The starting design was a 93-residue, four-helix minibinder that sat against an archaeal PPM-type phosphatase domain-containing protein, mainly through its second helix. All structures and effects described here are a model's predictions, plausible but untested by experiment.

Target sequence: MSRVISTGVGNRAWGISHPGPREKNEDALLIQPLGDAYLLAVADGLGGHGGGDVASKAAVETLQETFEREYTEGFGLKDVEDLLRKAYKDAHRRIMEMSPEPGKTGTTMVAAFVRDETAVIANTGDSRAYLIRDGRVISRTRDHSIVEELLERGVIGEEEVRSHPMRHVVTKALGIELAVDTYVWGIEEDDVLLLSTDGLHDVLDDGEIAKLASQGGPKEAAERLVGEALKVAEDNITVIVFKRG

Starting binder sequence: MDLKDELDALGIKVPEYIIIKAAKLFLKALEKMDESESDEEFEEAIEEFEEVAEEYLEEVEENGDDDEESEEFVEGLKILFEELLELFRKRAR

Along binder helix 2, Ile19 and Ile20 rested on the target loop carrying Val169, Val170, Thr171 and Ile176, while Ala23, Phe26 and Leu27 gathered around the target's helical Ile146. Binder Lys24 and Asp34 formed salt bridges with target Glu177 and Arg153, respectively. The binder's N-terminus and helix 4 met the target loop around Pro165 and Met166.

Following M1F/A23L/E31Q/R91Y, the complex was predicted to be less stable than with the starting design. Binder Ala23 had lain against target Ile146 and Arg91 against target Val155, while Met1 and Glu31 only grazed the surface. Leucine may have crowded the space that alanine occupied, but the mutant could not be placed reliably, so the cause remained open.

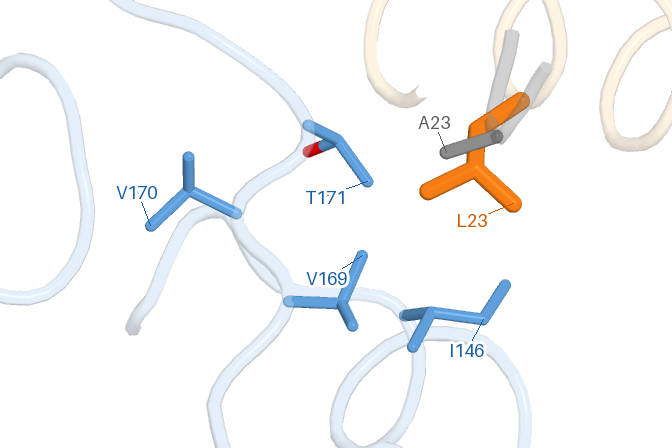
A23L, with the old side chain in gray, the new one in orange, and target Ile146, Val169, Val170 and Thr171 in blue. Here and below, any dashes link polar atoms that lie close in one sampled model; the text follows the consensus of the predictions, so the two can differ.

The computed outcome of I20L/L27Y/D34Q/L84M for engagement of the target was a loss. These replacements altered three hydrophobic contacts at once and removed the charge that had paired binder Asp34 with target Arg153. No dependable arrangement of the complex emerged to show which change mattered.

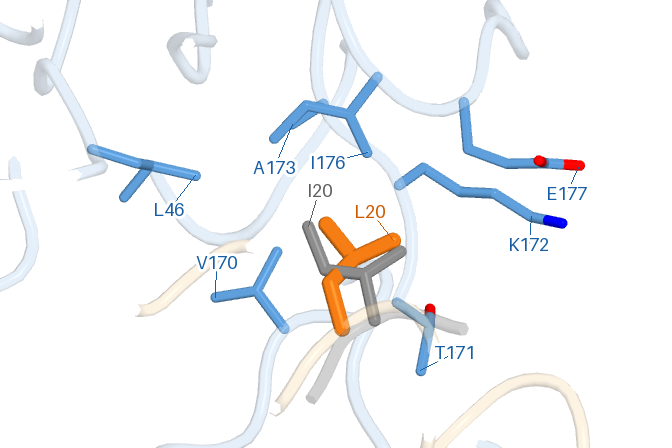
I20L among target Val170, Thr171, Lys172, Ala173 and Ile176.

The D2E/Y17E mutant showed reduced binding in the model, leaving the starting design as the running best. Binder Asp2 had made a salt bridge to target Arg167 and a hydrogen bond to His168, and binder Tyr17 had lain against target Lys104 and Ile176. Losing the aromatic ring may have cost packing, although the mutant's position was too uncertain to tell.

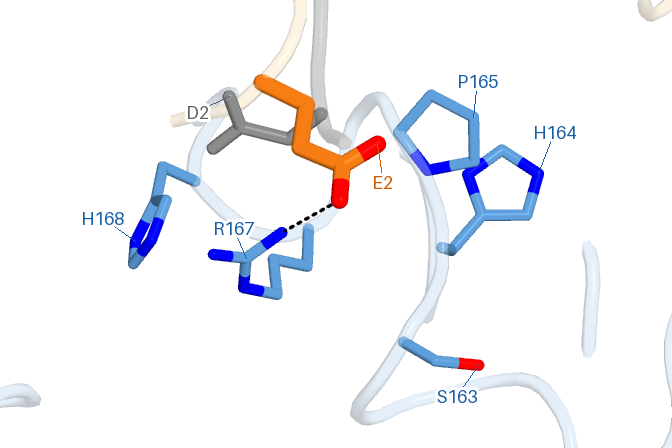
D2E beside target Pro165, Arg167 and His168.

When I20M/N63E was evaluated, the result was a tighter predicted binder, which became the running best. Binder Ile20 had touched target Val170, Thr171 and Ile176; methionine kept the latter two and reached Lys172 and Ala173. Its longer, flexible chain plausibly followed this loop better, even though binder Tyr17 and Leu27 each gave up some packing. Binder position 63 had no steady contact before or after, but neither replacement was tested alone.

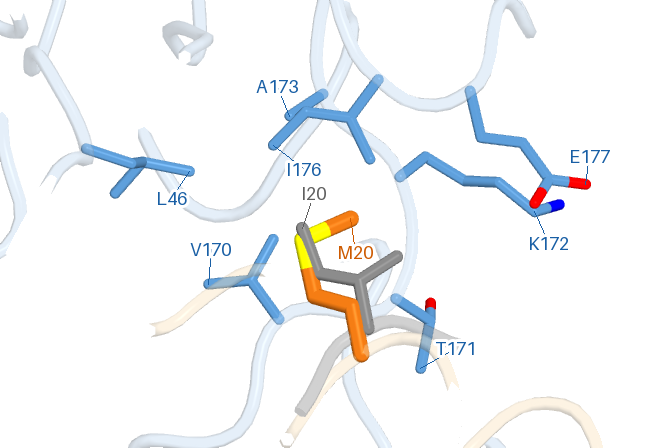
I20M with target Thr171, Lys172, Ala173 and Ile176.

Applied to this binder, I19K/E83Y was predicted to be beneficial for binding, and both replacements were kept. Binder Glu83 had only brushed target Pro165, whereas tyrosine packed against Pro165 and Met166, nonpolar surfaces that suit a ring and may account for the gain. Binder Lys19 preserved the contact with target Val169. Elsewhere, binder Glu63 gained a salt bridge to target Lys104, while the N-terminus lost its salt bridge to target Arg167 and its backbone hydrogen bond to Pro165.

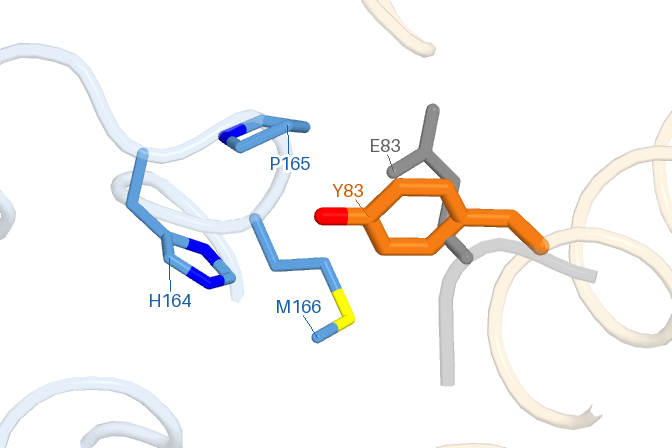
E83Y next to target His164, Pro165 and Met166.

For P15G/Y17W, the predicted call was a large reduction in binding. Binder Trp17 leaned on target Lys104 just as tyrosine had, and Gly15 lost only proline's faint touch on target His49, so the contacts did not explain the size of the drop. Trading rigid proline for flexible glycine may have loosened the loop leading into helix 2.

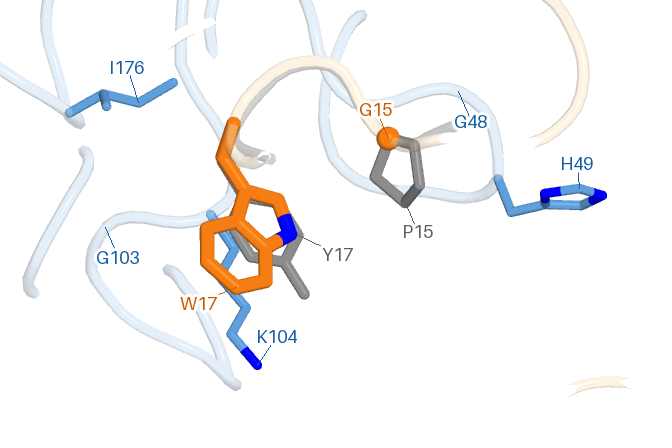
P15G/Y17W near target Gly48, His49, Gly103 and Lys104.

Following L84M alone, the modelled complex was more stable, and this mutant became the running best. Both leucine and methionine at this helix 4 position lay against target Met166, and binder Arg91 lost its contact with target Val155. With no new partner to explain the gain, a better fit of the pliable methionine was a reasonable inference. The same replacement had earlier been part of a losing group.

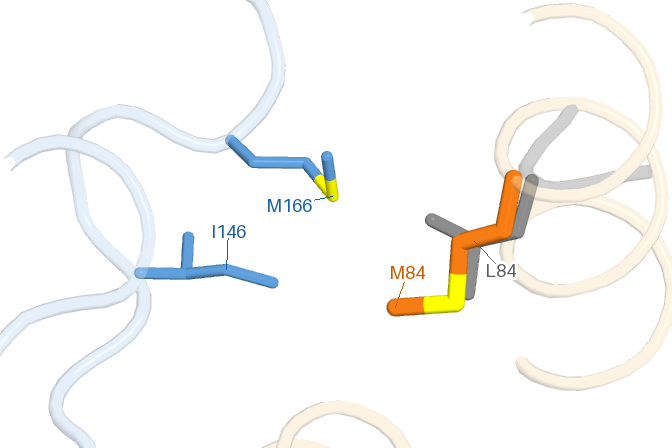
L84M with target Ile146 and Met166.

The predicted outcome of L30Y/F73M was essentially no change, and the pair was not kept. Binder position 30 exchanged target Arg153 for Val155, while position 73 stayed out of the interface. Binder Asp8 gained a salt bridge to target Arg167, but binder Lys4 brought a like charge near the same arginine, so these effects may have cancelled.

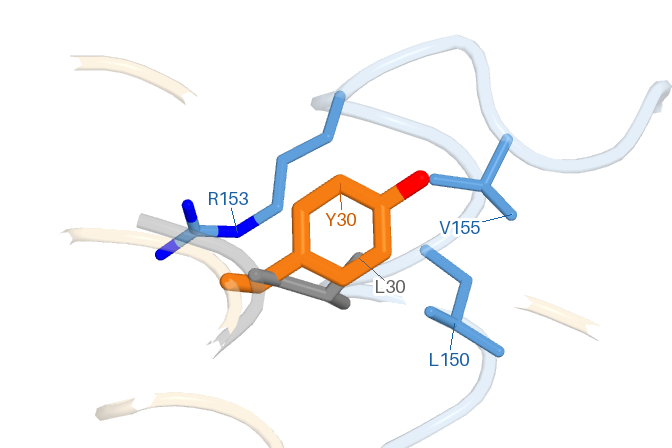
L30Y beside target Leu150, Arg153 and Val155.

The G11D mutant showed about the same computed binding, so the running best stood. Glycine in binder helix 1 had made no steady contact, and aspartate only skimmed target His168, apparently too lightly to matter. Binder Met20 also picked up target Thr171, without evident benefit.

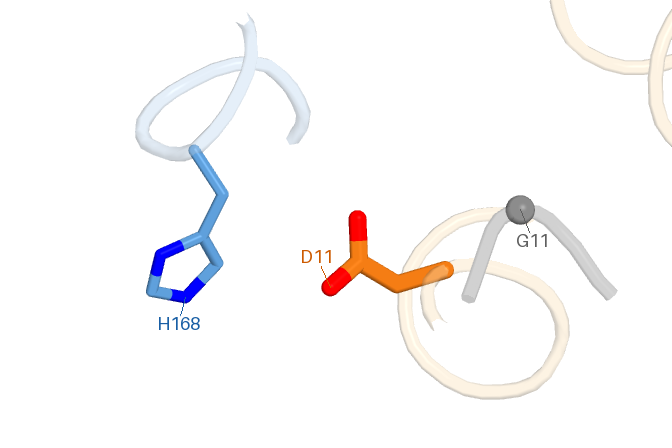
G11D and target His168.

Evaluation of P15G/E16L gave a far looser predicted binder than the running best. Binder Leu16 kept glutamate's contact with target Leu46 and added Ile176, and other contacts appeared elsewhere, but Gly15 lost proline's packing against target His49. Both mutants containing P15G had now fared very badly, which pointed to the proline as a support for this loop, although its loss was never isolated.

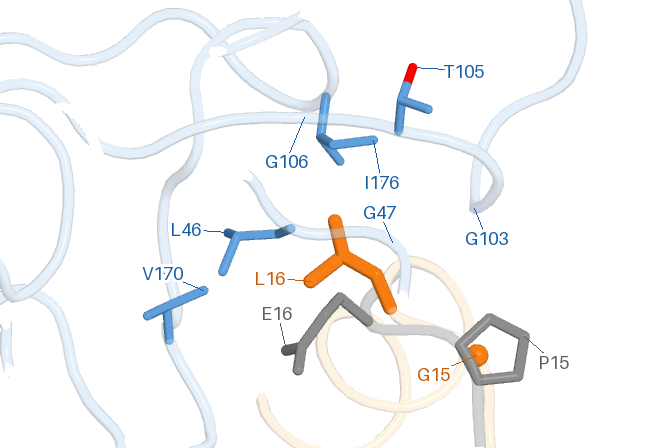
P15G/E16L near target Leu46, Gly47, Val170 and Ile176.

Applied to the running best, E16T was predicted to be neutral for binding and was not adopted. Threonine lay against target Leu46 as glutamate had, suggesting that binder position 16 needed neither a negative charge nor a long side chain.

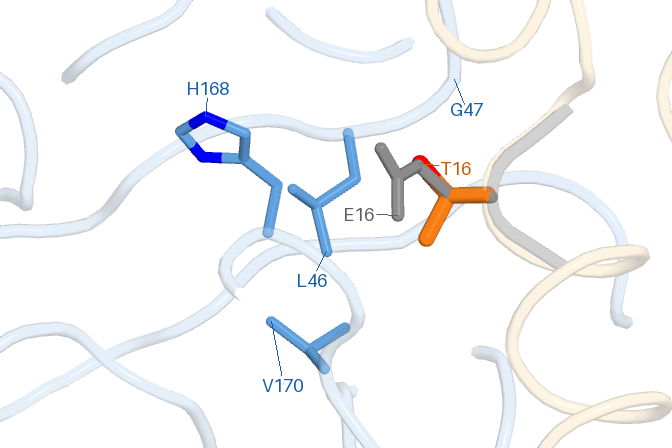
E16T with target Leu46, Gly47, His168 and Val170.

The prediction for G11D/E16S/D34L/F73K was enhanced binding, and all four replacements were carried forward. Binder Ser16 stayed on target Leu46 and added hydrogen bonding to the backbone of Gly47, including a link between the two main chains, while binder Pro15 settled against target Gly48. The small serine may have let the backbones approach. However, binder Leu34 also replaced a salt bridge to target Arg153 with packing, so the credit could not be assigned. Binder Asp11 hardly reached target His168, and Lys73 had no steady partner.

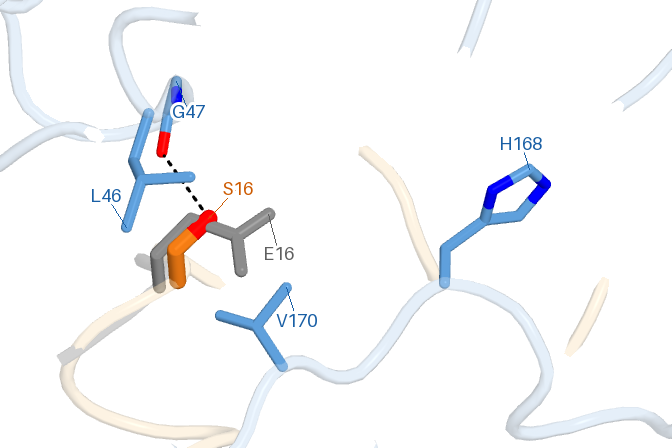
E16S beside target Leu46 and Gly47.

Following D11I/E31D/L34A/R91K, the complex was computed to be more stable, giving a new running best. Binder Ile11 packed against target Met166, a hydrophobic contact that aspartate had not offered and a plausible source of the gain. Binder Asp31 retained glutamate's salt bridge to target Arg153, and Lys91 lay on target Val155 as arginine had. Binder Ala34 let go of target Arg153, which binder Leu27 now touched, and binder Phe26 lost target Ile146.

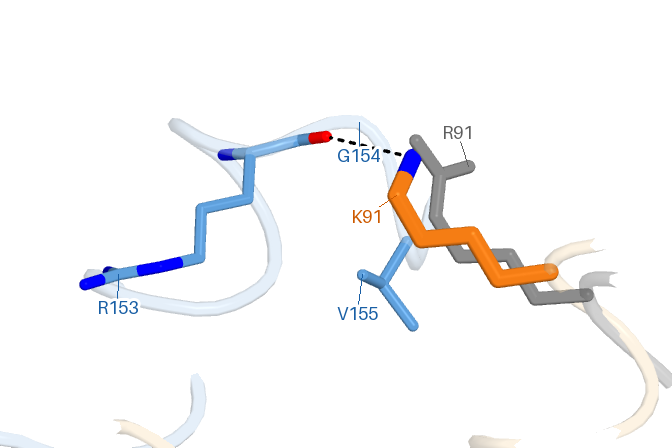
R91K near target Arg153, Gly154 and Val155.

The modelled outcome of Y17R/A23I/L30V/L80F for engagement of the target was a large loss. Binder Tyr17 had packed against target His49 and Lys104; arginine touched Gly103 instead, perhaps repelled by the lysine. Nearby, binder Pro15 and Ser16 lost their packing, along with the main-chain hydrogen bond to target Gly47. The bulkier Ile23 reached target Thr171 as well as Ile146 and may have shifted the helix. Binder position 30 moved from target Val155 to Arg153, while position 80 stayed on target Met166.

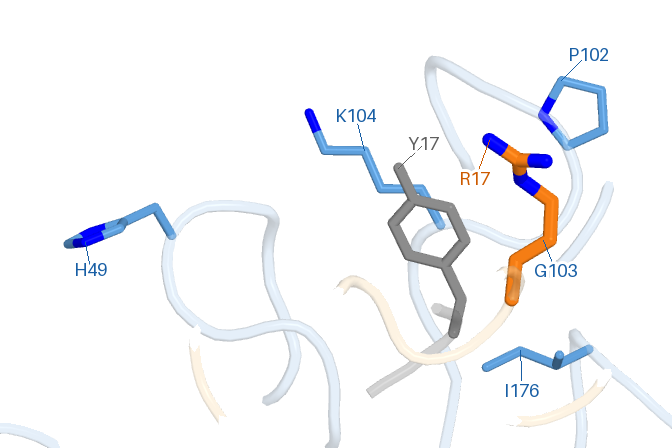
Y17R with target His49, Gly103 and Lys104.

The D2S mutant showed virtually unchanged predicted binding and was set aside. Binder Asp2 had been well connected in the starting design, but by this stage it had no steady contact with the target, and serine made none either.

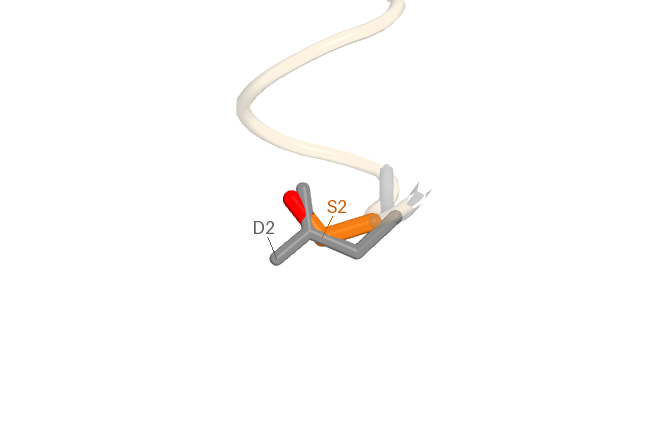
D2S, with no target residue close enough to be drawn.

When L7V/L87I was evaluated, the binder was expected to be about as tight as the running best, which was retained. Binder Val7 kept leucine's contact with target Pro165, and position 87 remained at the fringe of the interface near target Met166. Both conservative replacements appeared to be tolerated.

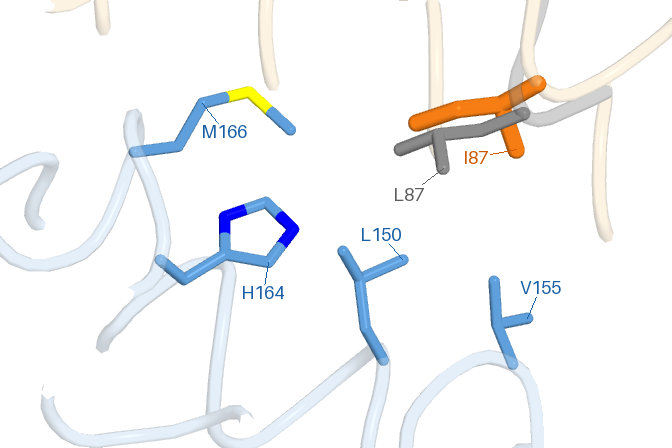
L87I near target Leu150, Val155, His164 and Met166.

Applied to the same binder, I11V/S16A/F26V/L30F was predicted to be detrimental to binding. The smaller valines at binder positions 11 and 26 lost packing against target Met166 and Leu150, respectively, and Ala16 stayed on target Leu46 without serine's hydrogen bonding to Gly47. Binder Tyr83 also slipped off target Met166. New contacts from binder Phe30 to target Arg153 and from binder Met84 to target Leu150 apparently did not compensate.

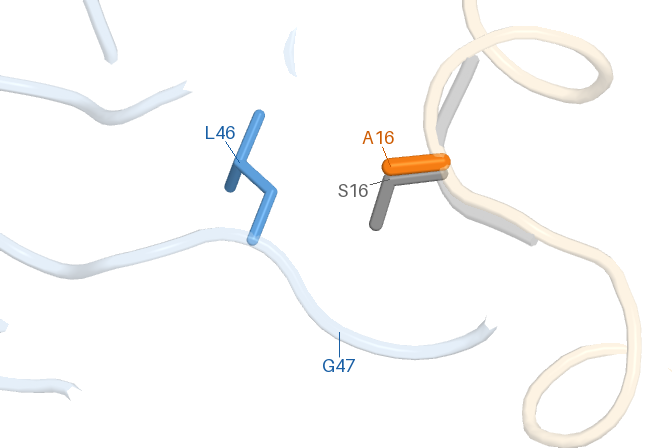
S16A beside target Leu46 and Gly47.

The best design overall was therefore the one produced by D11I/E31D/L34A/R91K. It differed from the start by G11I/E16S/I19K/I20M/E31D/D34A/N63E/F73K/E83Y/L84M/R91K and was predicted to bind far better, with a confidently modelled interface.

Final binder sequence: MDLKDELDALIIKVPSYIKMKAAKLFLKALDKMAESESDEEFEEAIEEFEEVAEEYLEEVEEEGDDDEESEEKVEGLKILFEYMLELFRKKAR

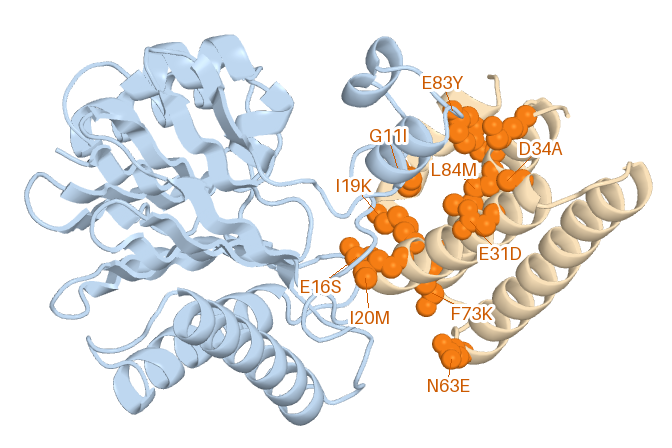
The whole final complex, with the target in pale blue, the binder in pale orange and the side chains that differ from the start as orange spheres.

Against this target, the predictions favored a largely hydrophobic face on binder helix 2. It had a flexible methionine at position 20 against target Val170, Lys172, Ala173 and Ile176, a small alanine at 23 and leucine at 27 against target Ile146, and phenylalanine at 26 against target Leu150. They also favored surrounding target Pro165 and Met166 with nonpolar and aromatic side chains, here binder Leu7, Ile11, Leu80, Tyr83 and Met84. Only L84M was shown to help by itself; the other preferences were inferred from grouped replacements.

At the start of helix 2, the favored arrangement was binder Pro15, a small hydrogen-bonding Ser16 beside target Gly47, and Tyr17 against target His49 and Lys104. Complementary charges bordered the interface, pairing binder Lys24, Asp31 and Glu63 with target Glu177, Arg153 and Lys104, respectively. Binder positions 2, 34 and 73 ended with no steady contact. The predictions argued against glycine at binder position 15, replacing Tyr17, enlarging Ala23, and trimming Ile11, Ser16 and Phe26 together, since these changes appeared only in mutants that fared worse.